# Designing a minibinder against a PIN domain protein

This site on a PIN domain-containing protein from the DPANN group poses a mixed chemical problem. A strand edge offers backbone hydrogen bonds, hydrophobic side chains lie along it, and charged residues sit nearby. A binder has to cover the oily surface while keeping polar groups paired or in water.

Target sequence: MKILLDTNFILTCTKQKIDLFSELKKEFGNTAIIIPQQVLDELNKLLIKKSLNTTEKTAAKLSLDLIKKNLVFIIDIKTKNVDLGVAKYLNSNNDESFYLATLDRNLKKRIKNQKTKFLTIRNKKRIEIQDKNY

Starting binder, 91 residues: QSLLELIKKFIKETVKRLKKGVSADDIQAFLEKKFKLTEEQKQIAAYVVYYLEAQFNGKANLTIYLPEKFGVKSEALFELAKEELEALRQQ

In silico complex, binder last:
Amino acid sequence: MKILLDTNFILTCTKQKIDLFSELKKEFGNTAIIIPQQVLDELNKLLIKKSLNTTEKTAAKLSLDLIKKNLVFIIDIKTKNVDLGVAKYLNSNNDESFYLATLDRNLKKRIKNQKTKFLTIRNKKRIEIQDKNY
Amino acid sequence: QSLLELIKKFIKETVKRLKKGVSADDIQAFLEKKFKLTEEQKQIAAYVVYYLEAQFNGKANLTIYLPEKFGVKSEALFELAKEELEALRQQ
């Protein structure tokens, strides 16, 4: 079982002061964490975007700093469209079980991998498995 | 002994067992018991096992990012993994 993180999930955890890696370790133990290179690229682009507000830039910087301190897998999903690339990656690996950490309802609809479960954020300090249809 | 030497042992034991068809979860449990790993070392062992499983099964677009505090570069791990996979295929 592996945990795949998208950009907005990471940023939301940081903004809500959730220690993403501590919560994942608490809930799932030593389960491998995967971050697409394209997610890292999006976070870096937020640091240099001139029109972005201070809160978003701070969240991106803190998120990158947190990632650098933790053991992760990096994957290349071969497209700058993160939602499309994540869906292709998961749907091409139907023999593997994943947690997808996303808040994007449209991304969830693209997932055809029946062994994929979704993580959500409940309360400012918890990451949980999303129950179907709830 | 250094973390690099421990990683070398993880790689050798993992590739040997992958060749025998042992699951990644069973290999991880074996490493934890054999080497009496700390929690940090258990995490490293999990990443080494899953990385080697991916390489062994031809699903090789994962890279491991090792934080600077470990004093081992990911490139050194990748070269050791490549060497061991080639060595065991010739046995």
């Amino acid at each position: 079982m592996k945990i795949l993180l998208d950009t907005n999930f990471i940023l939301t955890c940081t903004k809500q002061k959730i220690d993403l890696f501590s919560e994942l370790k608490k809930e799932f133990g030593n389960t491998a964490i995967i971050i697409p290179q394209q997610v890292l690229d999006e976070l870096n682009k937020l640091l240099i975007k001139k029109s972005l507000n201070t809160t978003e830039k701070t969240a991106a910087k803190l998120s990158l700093d947190l990632i650098k301190k933790n053991l992760v897998f990096i994957i290349d999903i071969k497209t700058k469209n993160v939602d499309l690339g994540v869906a292709k990656y998961l749907n091409s690996n139907n023999d593997e079980s994943f947690y997808l950490a996303t808040l994007d309802r449209n991304l969830k609809k693209r997932i055809k991998n029946q062994k994929t479960k979704f993580l959500t954020i409940r309360n400012k300090k918890r990451i949980e498995i999303q129950d179907k249809n709830y | 002994q250094s973390l690099l030497e421990l990683i070398k042992k993880f790689i050798k034991e993992t590739v040997k067992r992958l060749k025998k068809g042992v699951s990644a979860d069973d290999i991880q449990a074996f490493l934890e018991k054999k080497f009496k790993l700390t929690e940090e070392q258990k995490q490293i062992a999990a990443y080494v096992v899953y990385y080697l499983e991916a390489q062994f099964n031809g699903k090789a677009n994962l890279t491991i990012y090792l934080p600077e505090k470990f004093g081992v570069k990911s490139e050194a791990l990748f070269e050791l993994a490549k060497e061991e996979l080639e060595a065991l295929r010739q046995q």

Every structure and binding outcome here is computed, not measured. Each round makes replacements in the parent, the best design so far, and is judged against it.

1. How would you describe the impact of T63W+P67D on binding? Strongly negative, the prediction says. In the parent, T63 pairs its backbone with target I74, and loop residue P67 rests against target K69, N70 and L71. The variant cannot be placed reliably on the target. Either the bulky tryptophan or the charged aspartate could be responsible.

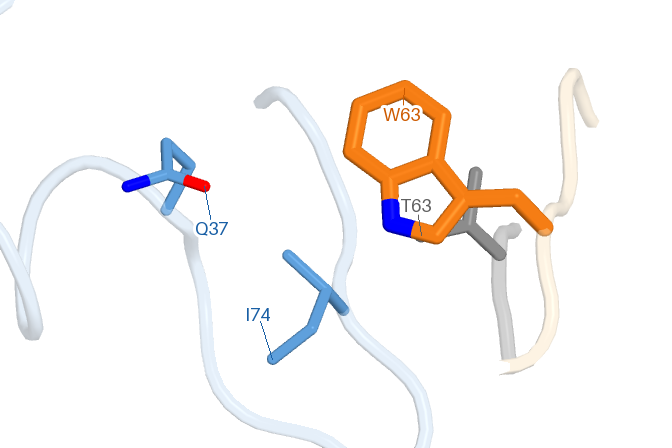
T63W overlaid on the parent's pose near target Q37 and I74, with the old side chain gray, the new one orange and target residues blue. Dashes in these pictures mark polar contacts in a single prediction; the text follows the consensus of the predictions, so the two can differ.

2. How does Q43E alter the way the binder recognises the target? Predicted recognition worsens sharply. Q43, in the binder's third helix, lies against target L71, and the variant has no dependable bound model. Glutamate is about the same size, so the likely cost is a charge beside a hydrophobic side chain.

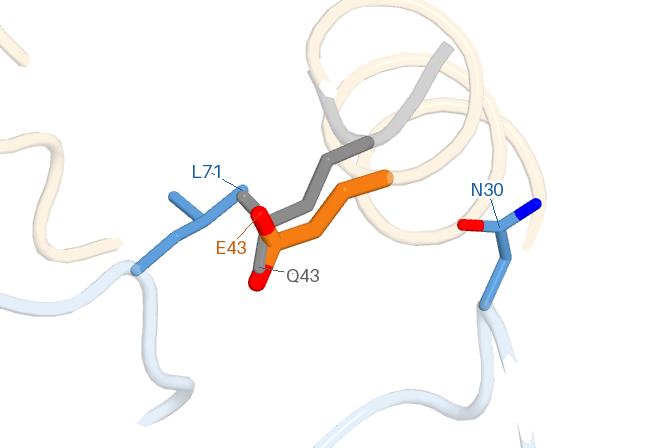
Q43E with target N30 and L71.

3. Up, down, or flat: how does K59H affect binding? Far down, as modelled. The binder's loop residue K59 forms salt bridges with target D95 and E96. Histidine is shorter and mostly neutral, so it probably cannot replace them, although the variant's placement is too uncertain to show this.

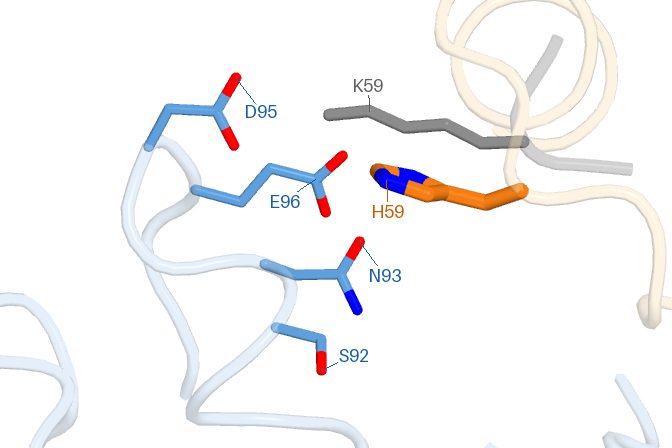
K59H with target S92, N93, D95 and E96.

4. Is binding preserved in the T63S+P67A variant? No, it is predicted to be greatly reduced, and no trustworthy complex emerges. Serine may support the strand pairing with target I74 less well than threonine, while alanine lacks the rigid ring that meets target K69, N70 and L71. The two effects cannot be separated.

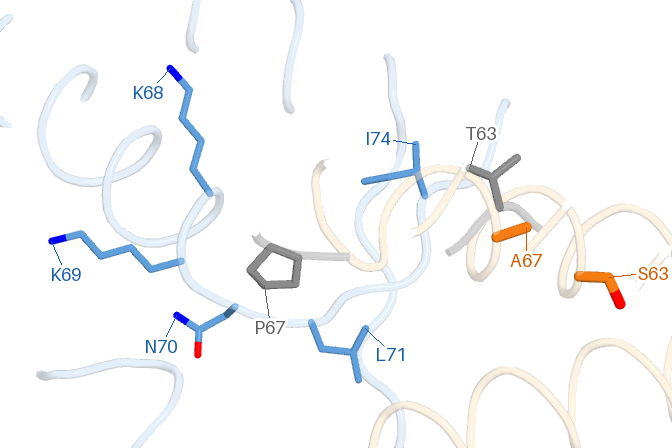
T63S+P67A overlaid on the parent's pose, with target K68, K69, N70, L71 and I74.

5. In what direction, if any, would Y50L move binding? Steeply upward, by prediction. In the third helix, tyrosine touches target A32 and F73, whereas leucine touches target K2 and F73. A smaller aliphatic side chain may fit better against the F73 ring. This variant becomes the parent.

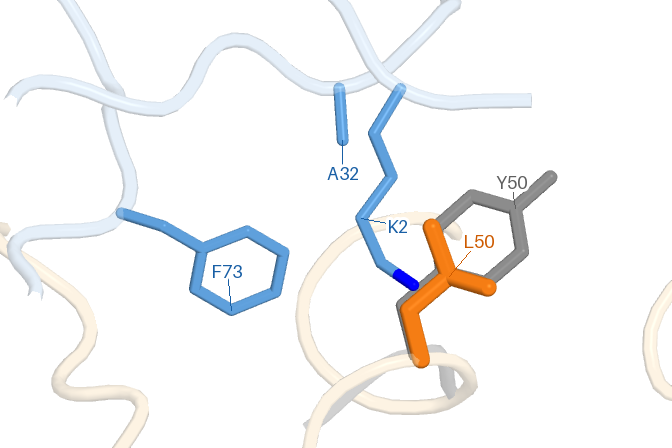
Y50L with target K2, A32 and F73.

6. Is A29K worth making? Probably not, as binding is predicted to fall a long way. Neither residue at this position in the second helix keeps a contact with the target, so contacts do not explain the loss. An effect on the binder's own fold is possible.

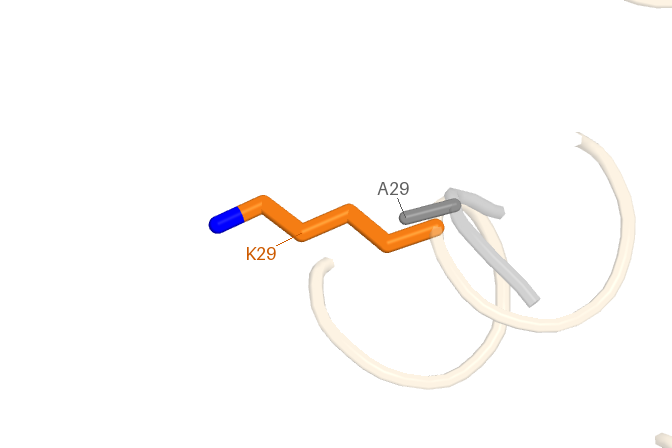
A29K, with no target residue close enough to draw.

7. What impact does A24V+Q28I have on binding? A positive one, in the model. Both positions lie in the second helix and make no lasting target contact before or after, while binder L66 loses touch with target L71. That does not account for the gain, which might come from packing within the binder. Both replacements are carried forward.

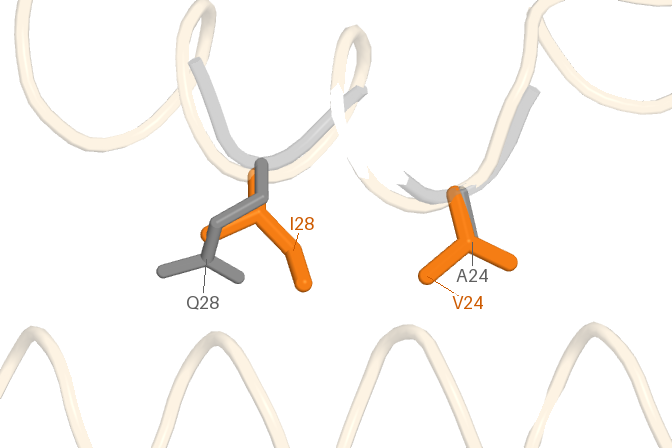
A24V+Q28I, with no target residue close enough to draw.

8. How does Q43L+L62I alter recognition? It is predicted to worsen greatly. L43 keeps target L71 and adds N30, and loop residue I62 meets target F73 and I75 just as leucine does. Binder N61 gains a backbone hydrogen bond with target D76, but K59 loses its salt bridge to target D95. A shifted loop may be the cost, though neither replacement can be singled out.

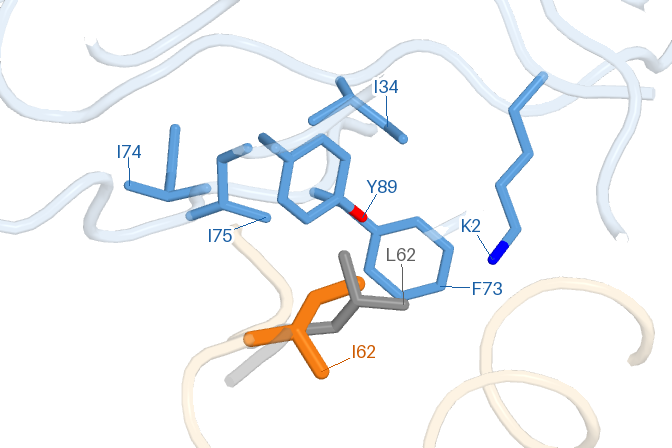
L62I with target K2, I34, F73, I74, I75 and Y89.

9. Does Y65I send binding up, down, or leave it flat? Far down, by prediction. Strand residue Y65 lies against target K68 and V72 and hydrogen-bonds to the K68 backbone. Isoleucine retains the backbone pairing and packing with V72 but trades K68 for target I74. Binder T63 also loses a hydrogen bond to the I74 backbone, so the branched side chain may disturb the neighbouring strand contacts.

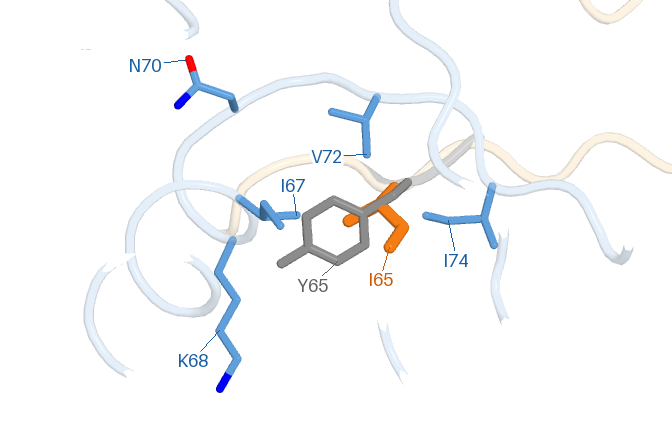
Y65I with target I67, K68, N70, V72 and I74.

10. Is binding preserved with Y65R? Yes, essentially, in the model. Arginine makes the same contacts as isoleucine, so losing target K68 cannot alone explain the previous round. Here binder T63 keeps its hydrogen bond and L62 gains target I34, suggesting that a long, flexible side chain is easier to accommodate. With no clear gain, the parent keeps Y65.

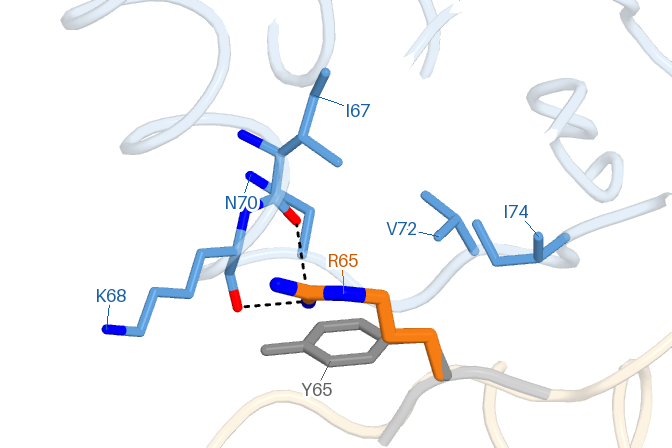
Y65R with target I67, K68, N70, V72 and I74.

11. Which way, if any, would L50F move binding? Sharply downward, as computed. Phenylalanine keeps leucine's contact with target F73 and adds A32, recreating the contacts of the original tyrosine. Both aromatic residues fare much worse than leucine, which suggests that a ring fits this space poorly.

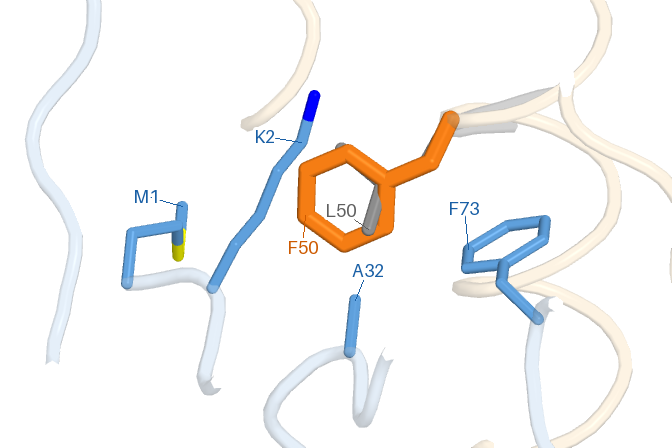
L50F with target M1, K2, A32 and F73.

12. Would P67Y be worth it? Probably not, since a large drop in binding is predicted. Proline nestles against target K69, N70 and L71, while the tyrosine variant finds no credible docking position. This single replacement suggests that the loop depends on proline's compact shape or stiffness.

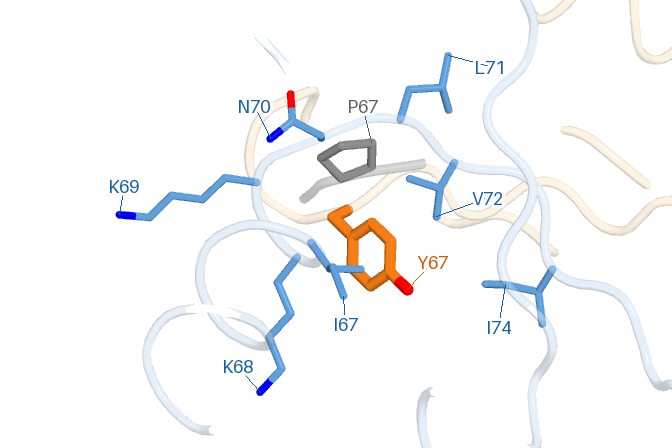
P67Y with target I67, K68, K69, N70, L71, V72 and I74.

13. How would you describe the impact of A46M? Positive for predicted binding. Alanine in the third helix only grazes target N30, while methionine reaches across target N30, T31 and A32. Its long, flexible side chain plausibly fills a gap beside this loop. M46 joins the parent.

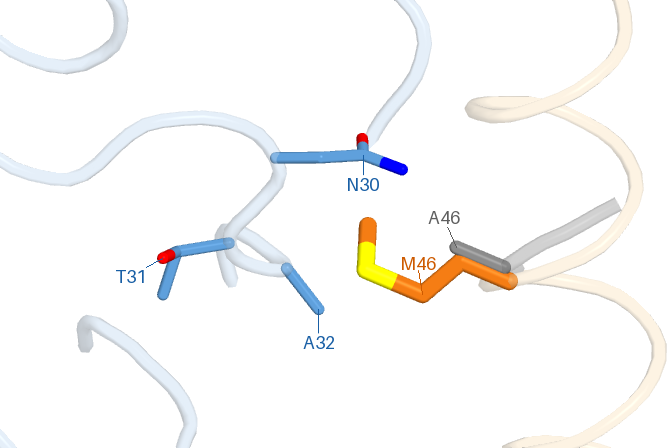
A46M with target N30, T31 and A32.

14. How does M46V+E53K alter recognition? Predicted recognition is about unchanged. Valine gives up methionine's packing and merely brushes target N30. Further along the helix, E53K removes a negative charge near target E96 without finding a steady partner, and binder E39 gains a salt bridge with target K25. Losses and gains may cancel, but neither replacement is tested alone. The parent stays.

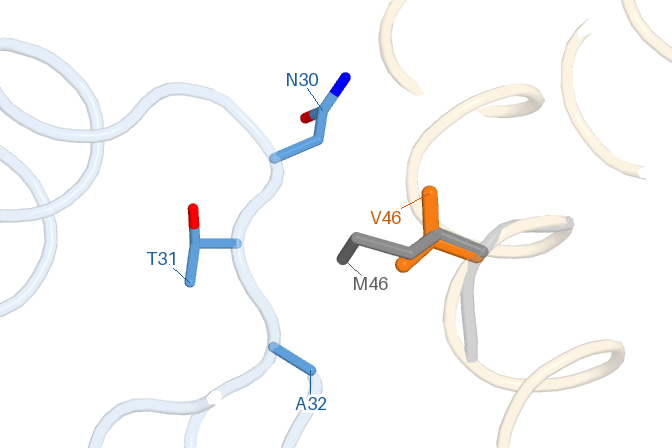
M46V with target N30, T31 and A32.

15. Up, down, or flat for I64E+Y65E? Predicted binding goes far down. In the parent's strand, I64 lies against target F73, and Y65 against target K68 and V72. The variant has no reliable bound arrangement, perhaps because two carboxylates are costly to strip of water along this hydrophobic stretch.

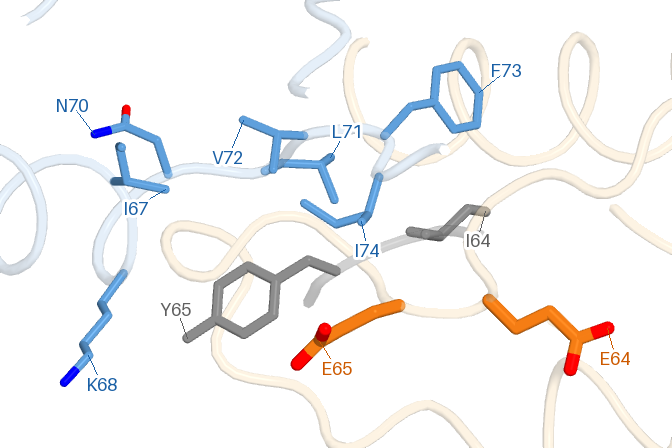
I64E+Y65E overlaid on the parent's pose, with target I67, K68, N70, L71, V72, F73 and I74.

16. Is binding preserved when K59H is made in the current parent? No, it is predicted to be reduced. Histidine loses the salt bridges to target D95 and E96 and makes no steady contact in their place. This agrees with round 3 and supports a role for lysine's charge and reach.

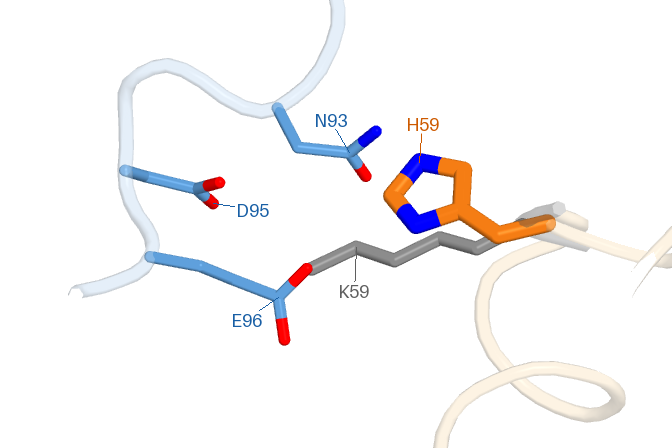
K59H with target N93, D95 and E96.

The best design is the parent from round 13, carrying A24V+Q28I+A46M+Y50L. Its predicted binding is far better than that of the starting design, and its interface is modelled with confidence.

Final sequence: QSLLELIKKFIKETVKRLKKGVSVDDIIAFLEKKFKLTEEQKQIAMYVVLYLEAQFNGKANLTIYLPEKFGVKSEALFELAKEELEALRQQ

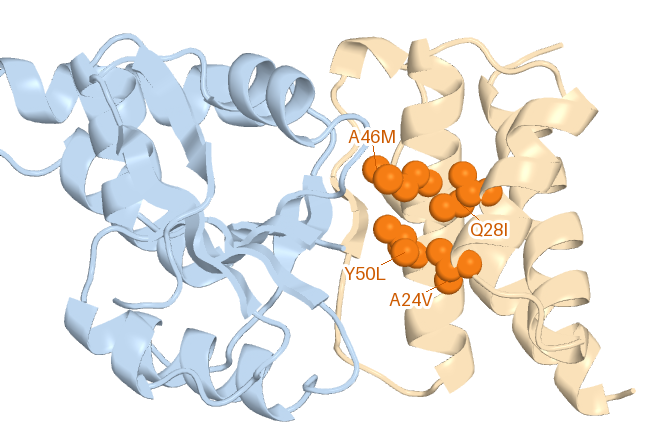
The final complex, with the target pale blue, the binder pale orange and the side chains that differ from the start as orange spheres.

The predictions favor a binder whose strand pairs with target V72 and I74 through positions 65 and 63, and which surrounds target F73 with Y47, L50, Y51, L62 and I64. Of these, Y47 and Y51 are never varied, so their importance is inferred from contacts alone.

Among the binder residues tried, the predictions favor leucine at 50, glutamine at 43, proline at 67, and lysine at 59 facing target D95 and E96. Methionine does better than alanine at 46, and position 65 accepts tyrosine or arginine. V24 and I28 help when introduced together, without steady target contact.

The choices to avoid, on these predictions, are aromatic rings at 50, glutamate at 43, histidine at 59, isoleucine at 65, tyrosine at 67, lysine at 29, and paired acidic residues at 64 and 65.